# Designing a minibinder for a bacterial methyltransferase domain-containing protein

Target sequence: MFSIIMGTGAGMPTDYEKIYQGQRHALGEPTEAFVTFFDQYDQQNADVLDVGCGQGRDALFIARRGHHVVGVDRAATGISQLLEDAQAEGLRIDGIVADLRHFEPVGTYDVVIIDRTLHMLDADMRLDVLTRVCPCVCDDGFVLIADEKSNLAAMRAFFEADNHTWVTLKDKQGFLFLQKRTFPAPS

Starting binder: MKKRKKRVVAKKNPETGVYTAVIERKGYPIIFQLLPEEMPEAPEIFDIALFIEDGEFIAEYEVEE

In silico complex, binder last:
């Protein structure tokens, strides 16, 4: 992908077209893999945690499908915009302004999504976030992660080492989707 | 036009040191979880002043009536 800066010369119109084509889906659209998951997801009125929700790229579409979304982001302005949009549409979205380095989840969730929010943290802190968030996932609930491929290797190892069994649903192209397998308690 | 200041005493989690403040905005809350050393300047949208008074963490902000 070429930047507009690389195309500052008079003969660079083709570079502009390639740049815009390469970035078409990055600007404000929900992540397609998450849309596909929720289109196939048959639970109604799920509780969903969006870790690092921004202005609600994913949260809004999830809430439009009838789910309750809790969005967490460090940017107070982003949370405010998300909640204004949710209120205008009658959507069930709650907002938490927090730095993920010390975010304290409350309640339980059927689905947790983490869409390219952990890459800003160092490796140990990314795992610390997972340590705090994964206990909040309900029995047979889901974790949907999009991140850089190099970061996903350590996260994969985290889930493999967890006390609960996690079944991998998708592990490719920067996506790691897992379901928490929960067995009945022994009698 | 009348503006009033509302004060919220943030609750501290003694195990983590994280302060939680619930700030109401037009019928629903916005929850803040903050460490004191990580306090940003008050967001322009909320006009929030953050300070310590008598050993308690205070969030103070304007509301319109």
């Amino acid at each position: 992908m070429f930047s507009i800066i690389m195309g500052t010369g008079a003969g660079m119109p083709t570079d502009y077209e390639k740049i815009y084509q390469g970035q078409r889906h990055a600007l404000g659209e929900p992540t397609e893999a998450f849309v596909t998951f929720f289109d196939q997801y048959d639970q109604q009125n799920a509780d969903v945690l969006d870790v690092g929700c921004g202005q609600g790229r994913d949260a809004l579409f999830i809430a439009r499908r009838g789910h309750h979304v809790v969005g967490v982001d460090r940017a107070a302005t982003g949370i405010s915009q998300l909640l204004e949009d949710a209120q205008a549409e009658g959507l069930r979205i709650d907002g938490i302004v927090a730095d993920l380095r010390h975010f304290e989840p409350v309640g339980t969730y059927d689905v947790v999504i983490i869409d390219r929010t952990l890459h800003m943290l160092d490796a140990d802190m990314r795992l610390d976030v997972l340590t705090r968030v994964c206990p909040c996932v309900c029995d047979d609930g889901f974790v949907l992660i999009a991140d850089e491929k190099s970061n996903l290797a350590a996260m994969r190892a985290f889930f493999e080492a967890d006390n609960h069994t996690w079944v991998t649903l998708k592990d490719k192209q920067g996506f790691l989707f897992l379901q928490k397998r929960t067995f009945p308690a022994p009698s | 036009m009348k503006k009033r200041k509302k004060r919220v005493v943030a609750k501290k989690n003694p195990e983590t040191g994280v302060y939680t403040a619930v700030i109401e905005r037009k019928g629903y809350p916005i929850i803040f979880q903050l460490l004191p050393e990580e306090m940003p300047e008050a967001p322009e949208i909320f006009d929030i002043a953050l300070f310590i008074e008598d050993g308690e963490f205070i969030a103070e902000y304007e509301v319109e009536e």

The structures and binding effects described here may be plausible, but all are computed and none is measured.

## The target's Thr77, Val97 and Glu104

Q: A variant changes the binder's proline 14 to lysine and isoleucine 45 to alanine. How should it rank against the reference, the best design so far and here the starting binder?

A: Level with it in predicted binding, so the reference stays. Loop position 14 makes no lasting target contact either way. Binder Ile45 rests against target Thr77, which alanine only grazes, suggesting that this contact contributes little.

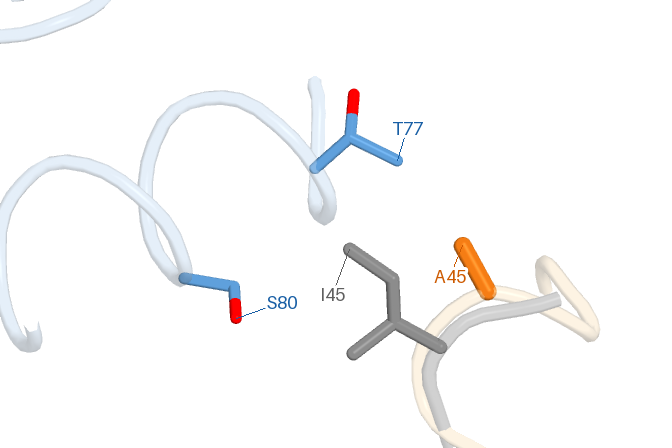
Isoleucine 45 to alanine near target Thr77 and Ser80, with the old side chain gray, the new one orange and target residues blue. The close-ups each come from a single predicted structure, whose polar contacts are dashed; the text follows the consensus of the predictions, so the two can differ.

Q: I only have budget for variants that improve binding. Does arginine 25 to tyrosine with phenylalanine 32 to glutamate qualify?

A: It doesn't; predicted binding drops sharply, and no reliable pose emerges. Binder Phe32, on strand 3, lies against target Ala76 and Val97, a nonpolar patch where a charge is probably costly. Binder Arg25 has no stable target contact here, but its replacement may also matter.

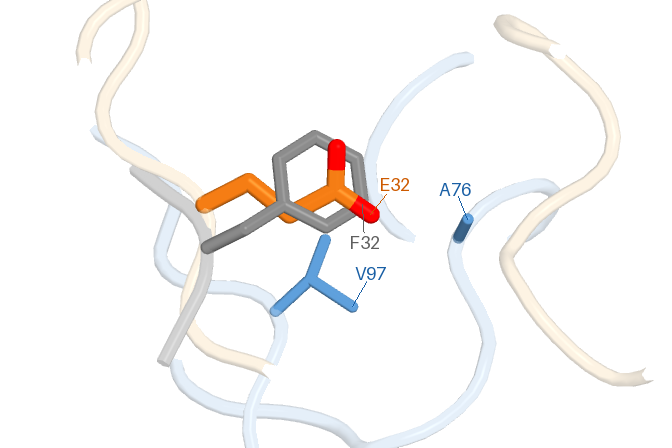
Phenylalanine 32 to glutamate near target Ala76 and Val97, with the variant overlaid on the reference pose.

Q: Claim: a variant with threonine 16 to valine and arginine 25 to methionine binds about as well as the reference. True or false?

A: False; it is predicted to bind worse, with an uncertain placement. The binder's loop residue Thr16 touches and hydrogen-bonds to target Glu104. Valine has a similar shape but lacks the hydroxyl, which could explain the loss. However, both variants that replace binder Arg25 lose a dependable pose, so that edit remains a suspect.

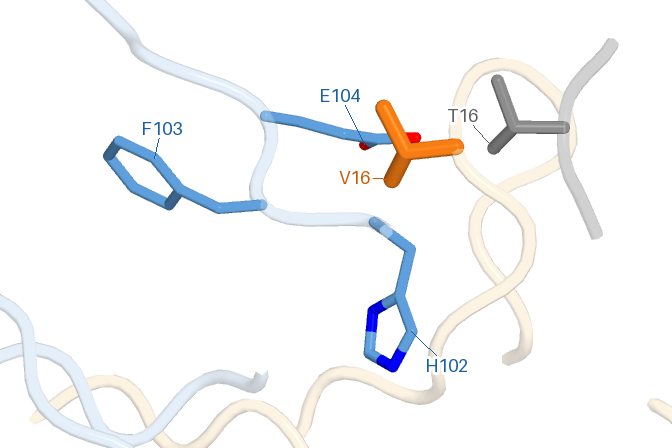
Threonine 16 to valine near target His102, Phe103 and Glu104, with the variant overlaid on the reference pose.

Q: Does tyrosine 28 to phenylalanine, together with phenylalanine 32 to isoleucine, weaken binding?

A: No, predicted binding looks unaffected, and the reference stays. Binder Phe28 keeps tyrosine's contacts with target Leu83 and Gln87 and adds Glu84, so the hydroxyl seems dispensable. Binder Ile32 loses target Ala76 and only brushes Val97. As the pose shifts, binder Ile30 reaches target Ile79, so gains may offset losses.

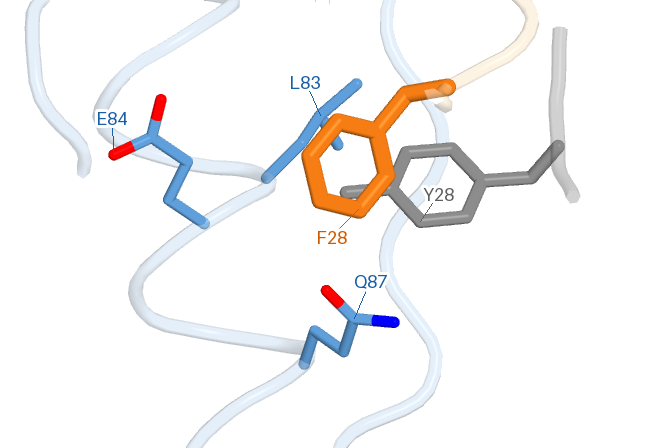
Tyrosine 28 to phenylalanine beside target Leu83, Glu84 and Gln87.

## The target's helix face and neighboring strand

Q: Rate isoleucine 30 to phenylalanine plus isoleucine 45 to histidine as a modification to binding.

A: Harmful, most likely, according to the prediction. Binder Phe30 extends isoleucine's contact with target Leu83 to Ile79 and Ser80, while binder His45 scarcely reaches target Thr77. The ring may be too bulky beside the helix, or histidine may suit its site poorly. Touching more residues does not guarantee a better fit.

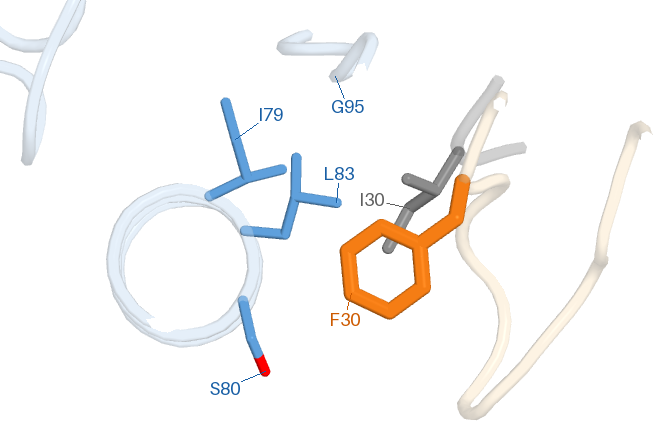
Isoleucine 30 to phenylalanine near target Ile79, Ser80 and Leu83, with the old binder overlaid on the new pose.

Q: What would you expect phenylalanine 32 to tyrosine and glutamate 38 to asparagine to do to binding strength, if anything?

A: Probably weaken it; the modelled binder also docks differently. Binder Tyr32 trades target Ala76 and Val97 for Ile96. In the reference, binder Glu38 hydrogen-bonds to target His102 near the like-charged Asp99, whereas Asn38 bonds to target Asp94 and the Ile93 backbone. Removing a possible repulsion does not rescue this pair, perhaps because the added hydroxyl suits the nonpolar patch badly.

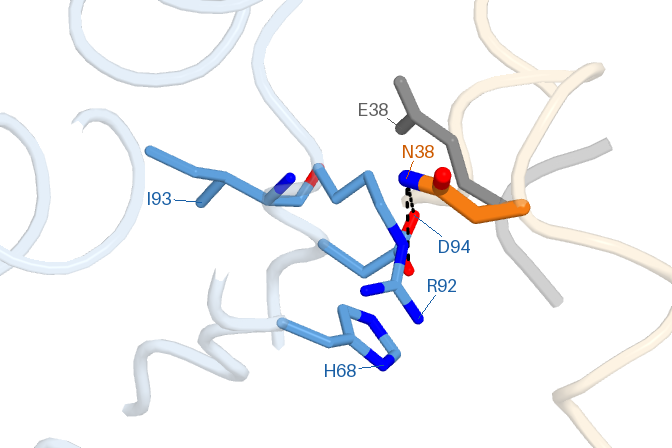
Glutamate 38 to asparagine near target Arg92, Ile93 and Asp94, with the old binder overlaid on the new pose.

Q: How should a variant with valine 18 to histidine and glutamine 33 to asparagine rank against the reference?

A: Below it in predicted binding. Binder Gln33 lies against target Ile96, Ala98 and Glu104 and hydrogen-bonds to the Glu104 backbone. Asparagine, one carbon shorter, keeps only the backbone pairing with target Val97. Binder His18 gains a bond to the target's His102 backbone but loses valine's contact with Glu104. The pose shifts, and binder Asn13 and Thr16 lose their bonds to Glu104 too, plausibly weakening this whole corner.

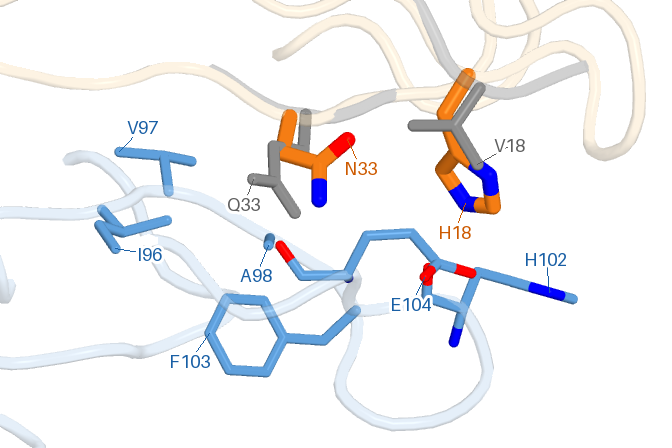
Glutamine 33 to asparagine and valine 18 to histidine near target Ala98, His102 and Glu104.

Q: With budget only for improvements, should I take tyrosine 28 to histidine with methionine 39 to valine?

A: It qualifies; predicted binding goes up, and this variant becomes the reference. Binder His28 keeps target Gln87 but loses Leu83, while loop position 39 has no persistent contact either way. The shifted pose separates binder Glu38 from target Asp99, at the cost of its bond to His102. Relief of charge repulsion may help, though neither edit can be credited alone.

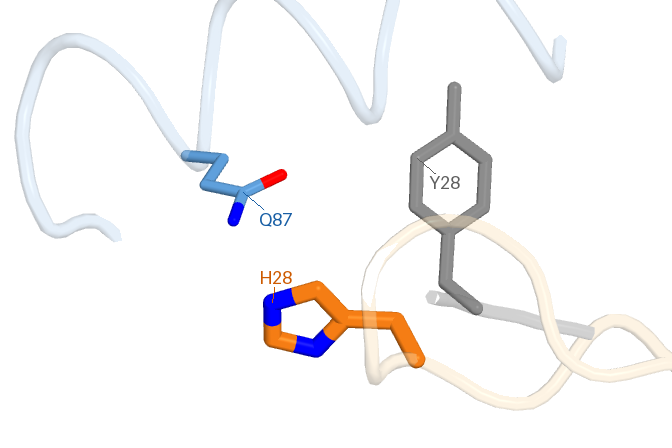
Tyrosine 28 to histidine beside target Gln87, with the old binder overlaid on the new pose.

## The helix rim and the target's N-terminal strand

Q: Claim: lysine 26 to leucine with tyrosine 61 to methionine leaves binding about equal. True or false?

A: False; the variant is predicted to bind worse. Binder Leu26 touches target Glu84 and Gln87 but cannot keep lysine's salt bridge to Glu84. On binder strand 5, Met61 loses both the packing and the backbone pairing that tyrosine has with target Phe2. The pose shifts, returning binder Glu38 to target Asp99 and breaking binder Arg25's bond to target Ser80. Any of these changes could contribute.

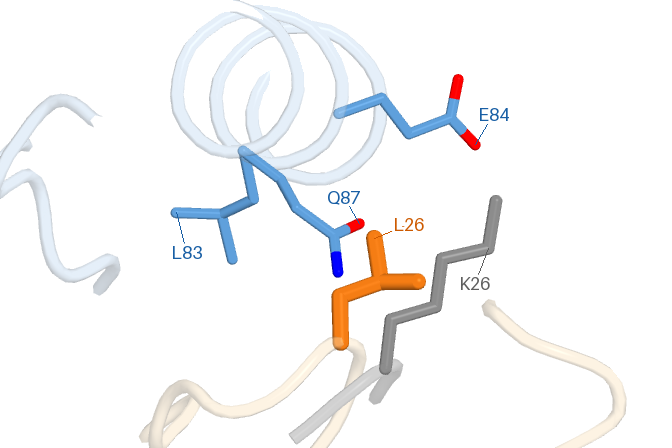
Lysine 26 to leucine beside target Leu83, Glu84 and Gln87.

Q: Does arginine 7 to lysine, combined with leucine 35 to phenylalanine, weaken binding?

A: Yes, in the prediction it does. Binder position 7 makes no regular target contact, and binder loop residue 35 meets target His102 as either leucine or phenylalanine. The binder adopts another pose, possibly to accommodate the ring, but these contacts do not explain the decline.

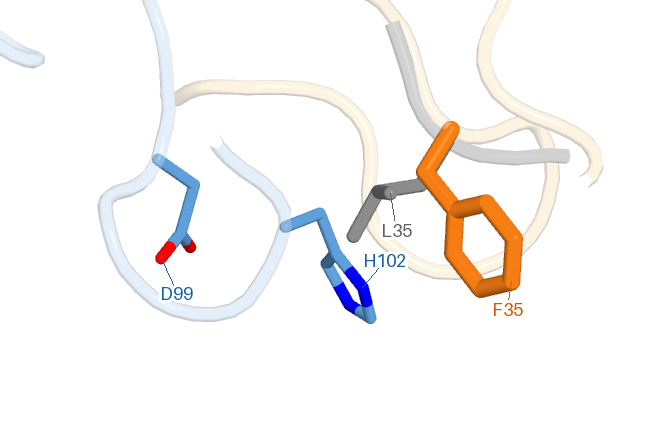
Leucine 35 to phenylalanine near target Asp99 and His102.

Q: How would you rate phenylalanine 32 to methionine plus glutamate 56 to methionine?

A: Likely harmful to predicted binding. Binder Met32 retains target Val97 but loses Ala76. On strand 5, binder Met56 keeps glutamate's contact with target Ile5 and adds Pro13. A flexible chain may fill the Phe32 site less well, yet the isoleucine variant also loses Ala76 without an overall penalty, so the cause is unsettled.

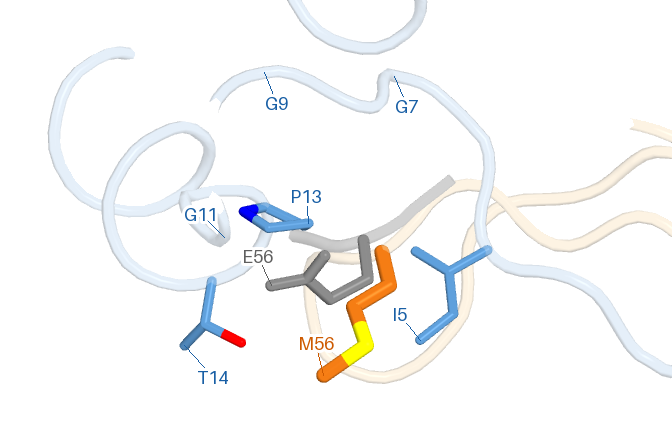
Glutamate 56 to methionine near target Ile5, Gly7 and Pro13.

Q: Kindly tell me what lysine 26 to glycine and proline 29 to lysine should do to binding.

A: Probably strengthen it, by the prediction, and both edits enter the reference. Binder Pro29 hardly touches target Gly95, whereas Lys29 pairs with its backbone and contacts Asp94, also through a backbone hydrogen bond. Unlike proline, lysine has a backbone NH, which plausibly extends the strand pairing. Binder Gly26 gives up the salt bridge to target Glu84, so that bridge appears dispensable, but may let the loop adjust. Binder His28 gains target Ala86 and a bond to the Ile93 backbone.

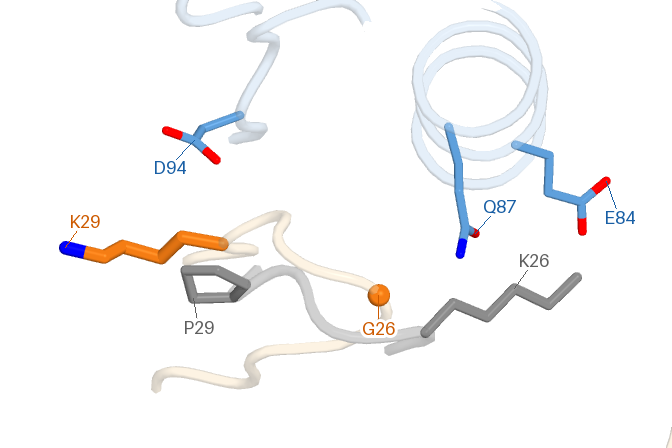
Proline 29 to lysine and lysine 26 to glycine near target Glu84, Gln87 and Asp94.

## The binder's strands 3 and 5 and its loops

Q: Where should glutamine 33 to tyrosine with glutamate 60 to tyrosine rank against the reference?

A: Far below it in predicted binding. Binder Tyr33 keeps the pairing with target Val97 and reaches His102 and Phe103, but loses Ile96 and the bond to the Glu104 backbone. As the pose shifts, binder Asn13, Thr16 and Val18 lose their interactions with Glu104, suggesting that the ring crowds this corner. Binder Tyr60 also forfeits glutamate's hydrogen bond to target Ser3.

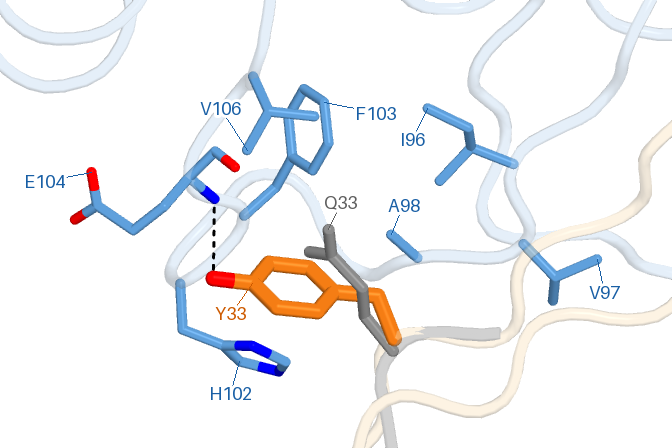
Glutamine 33 to tyrosine near target Ile96, His102, Phe103 and Glu104.

Q: My budget covers only better binders. Does glutamate 15 to lysine with isoleucine 30 to valine qualify?

A: It does; computed binding rises, making this the reference. Binder Val30 exchanges isoleucine's packing against target Leu83 for light touches on Ile79, Leu83, Gly95 and Val97. A smaller residue may fit better between helix and strand, consistent with the phenylalanine variant's decline. Binder position 15 has no firm contact, though its charge reversal near the loop residues holding target Glu104 could also help.

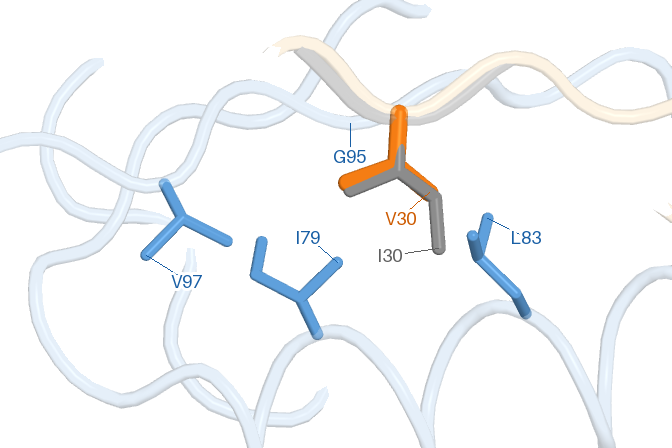
Isoleucine 30 to valine among target Ile79, Leu83, Gly95 and Val97.

Q: Claim: arginine 4 to tryptophan with aspartate 54 to serine matches the reference. True or false?

A: False; predicted binding is weaker. Neither binder loop position holds a target contact before or after, so the effect seems indirect. The pose shifts, costing binder Thr16 and Val18 their packing against target Glu104 and moving binder Glu38 from target Met6 toward Asp99 and His102.

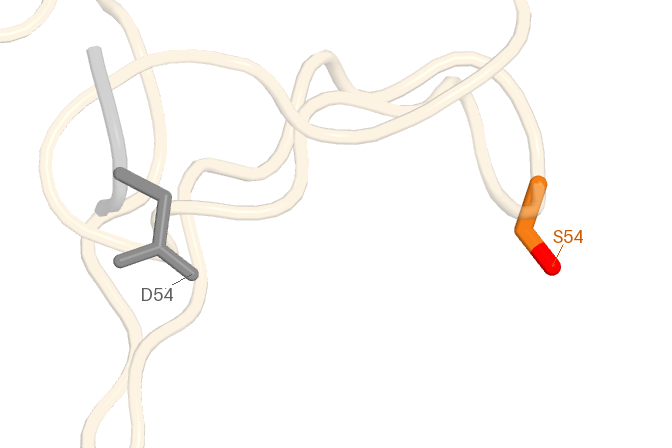
Aspartate 54 to serine, with the old binder overlaid on the new pose and no target residue near enough to draw.

Q: Does lysine 29 to glutamate with glutamine 33 to arginine weaken binding?

A: Yes, greatly in the prediction, which finds no trustworthy pose. Binder Glu29 would put a negative charge beside target Asp94. Binder Arg33 could attract target Glu104, but may be too long for glutamine's place against Ile96 and Ala98. Either could unsettle the strand pairing.

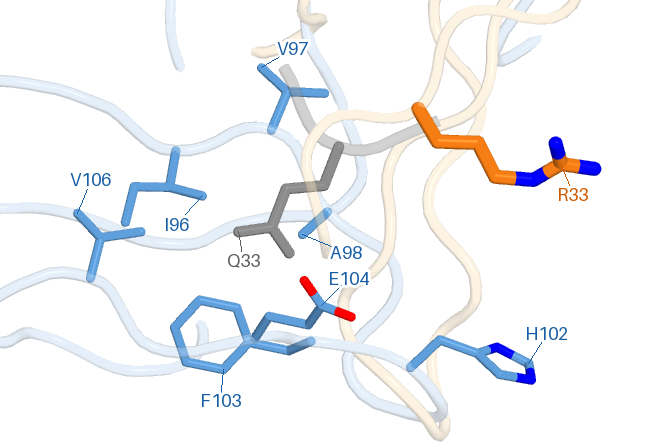
Glutamine 33 to arginine near target Ile96, Ala98 and Glu104, with the variant overlaid on the reference pose.

Q: Rate phenylalanine 57 to tyrosine plus isoleucine 58 to arginine.

A: Most likely harmful, as computed. Binder Tyr57 preserves the pairing with target Met6 and the packing against Met6 and Ala76, while binder Arg58 meets target Ile5, which isoleucine only skims. Other contacts rearrange, with binder Pro40 losing target Ile4 and binder Ile52 losing target Thr77. Added polarity may suit this nonpolar stretch poorly, but the contacts give no clear cause.

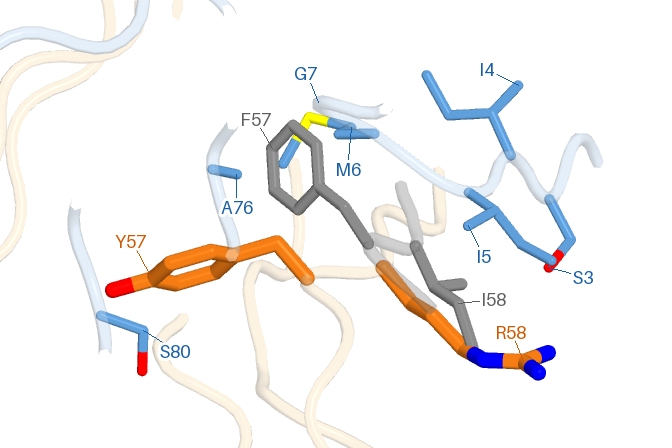
Phenylalanine 57 to tyrosine and isoleucine 58 to arginine near target Ile5, Met6 and Ala76.

Q: What would you expect from histidine 28 to glutamine with lysine 29 to methionine?

A: Probably much weaker binding, with a different modelled pose. Binder residue 28 leaves target Leu83, Ala86, Gln87 and Ile93 for Ala98, Phe103 and Glu104. Binder residue 29 pairs with target Val97 instead of Gly95. The original side chains may together set the alignment of the paired strands.

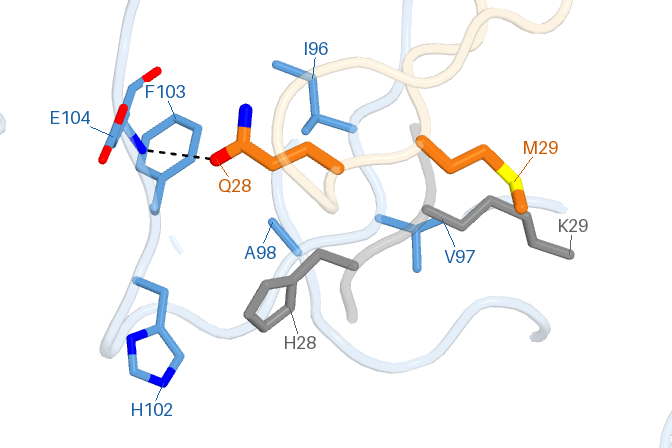
Histidine 28 to glutamine and lysine 29 to methionine near target Val97, Ala98 and Glu104, with the old binder overlaid on the new pose.

## What this target wants from a binder

The best design carries Lys15, Gly26, His28, Lys29, Val30 and Val39. It is predicted to bind far better than the starting binder, with a confidently modelled interface.

Final binder: MKKRKKRVVAKKNPKTGVYTAVIERGGHKVIFQLLPEEVPEAPEIFDIALFIEDGEFIAEYEVEE

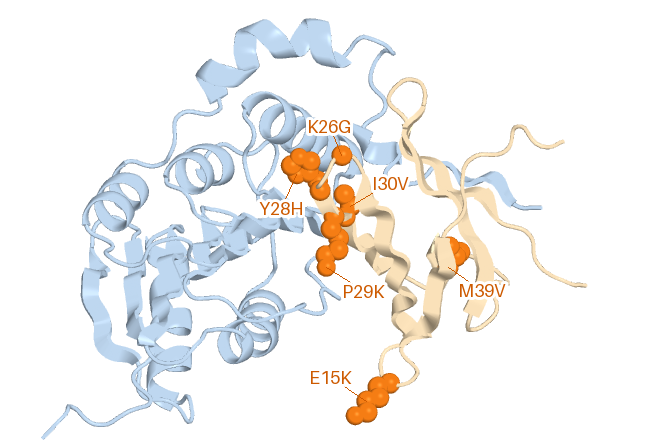
The final complex, with the target pale blue, the binder pale orange and side chains that differ from the start as orange spheres.

The predictions favor backbone pairing along two target strands. Binder Lys29, Ile31 and Gln33 pair with target Gly95 and Val97, while binder Phe57, Ala59 and Tyr61 pair with target Met6, Ile4 and Phe2.

Because edits come in pairs, individual preferences are inferences. On the binder, the predictions favor histidine at 28 against the target helix, glycine at 26, a backbone NH at 29 with lysine beside target Asp94, and a small branched residue at 30. They favor nonpolar side chains at 32 and 57 and an aromatic ring at 61. Around target Glu104, they favor glutamine at binder position 33, supported by Asn13, Thr16 and Val18.

Predicted binding is poorer in variants that put a ring at binder position 30 or 35, a charge or hydroxyl at 32, an acid at 29, or a shorter or bulkier residue at 33. Poses that bring binder Glu38 near target Asp99 also look worth avoiding.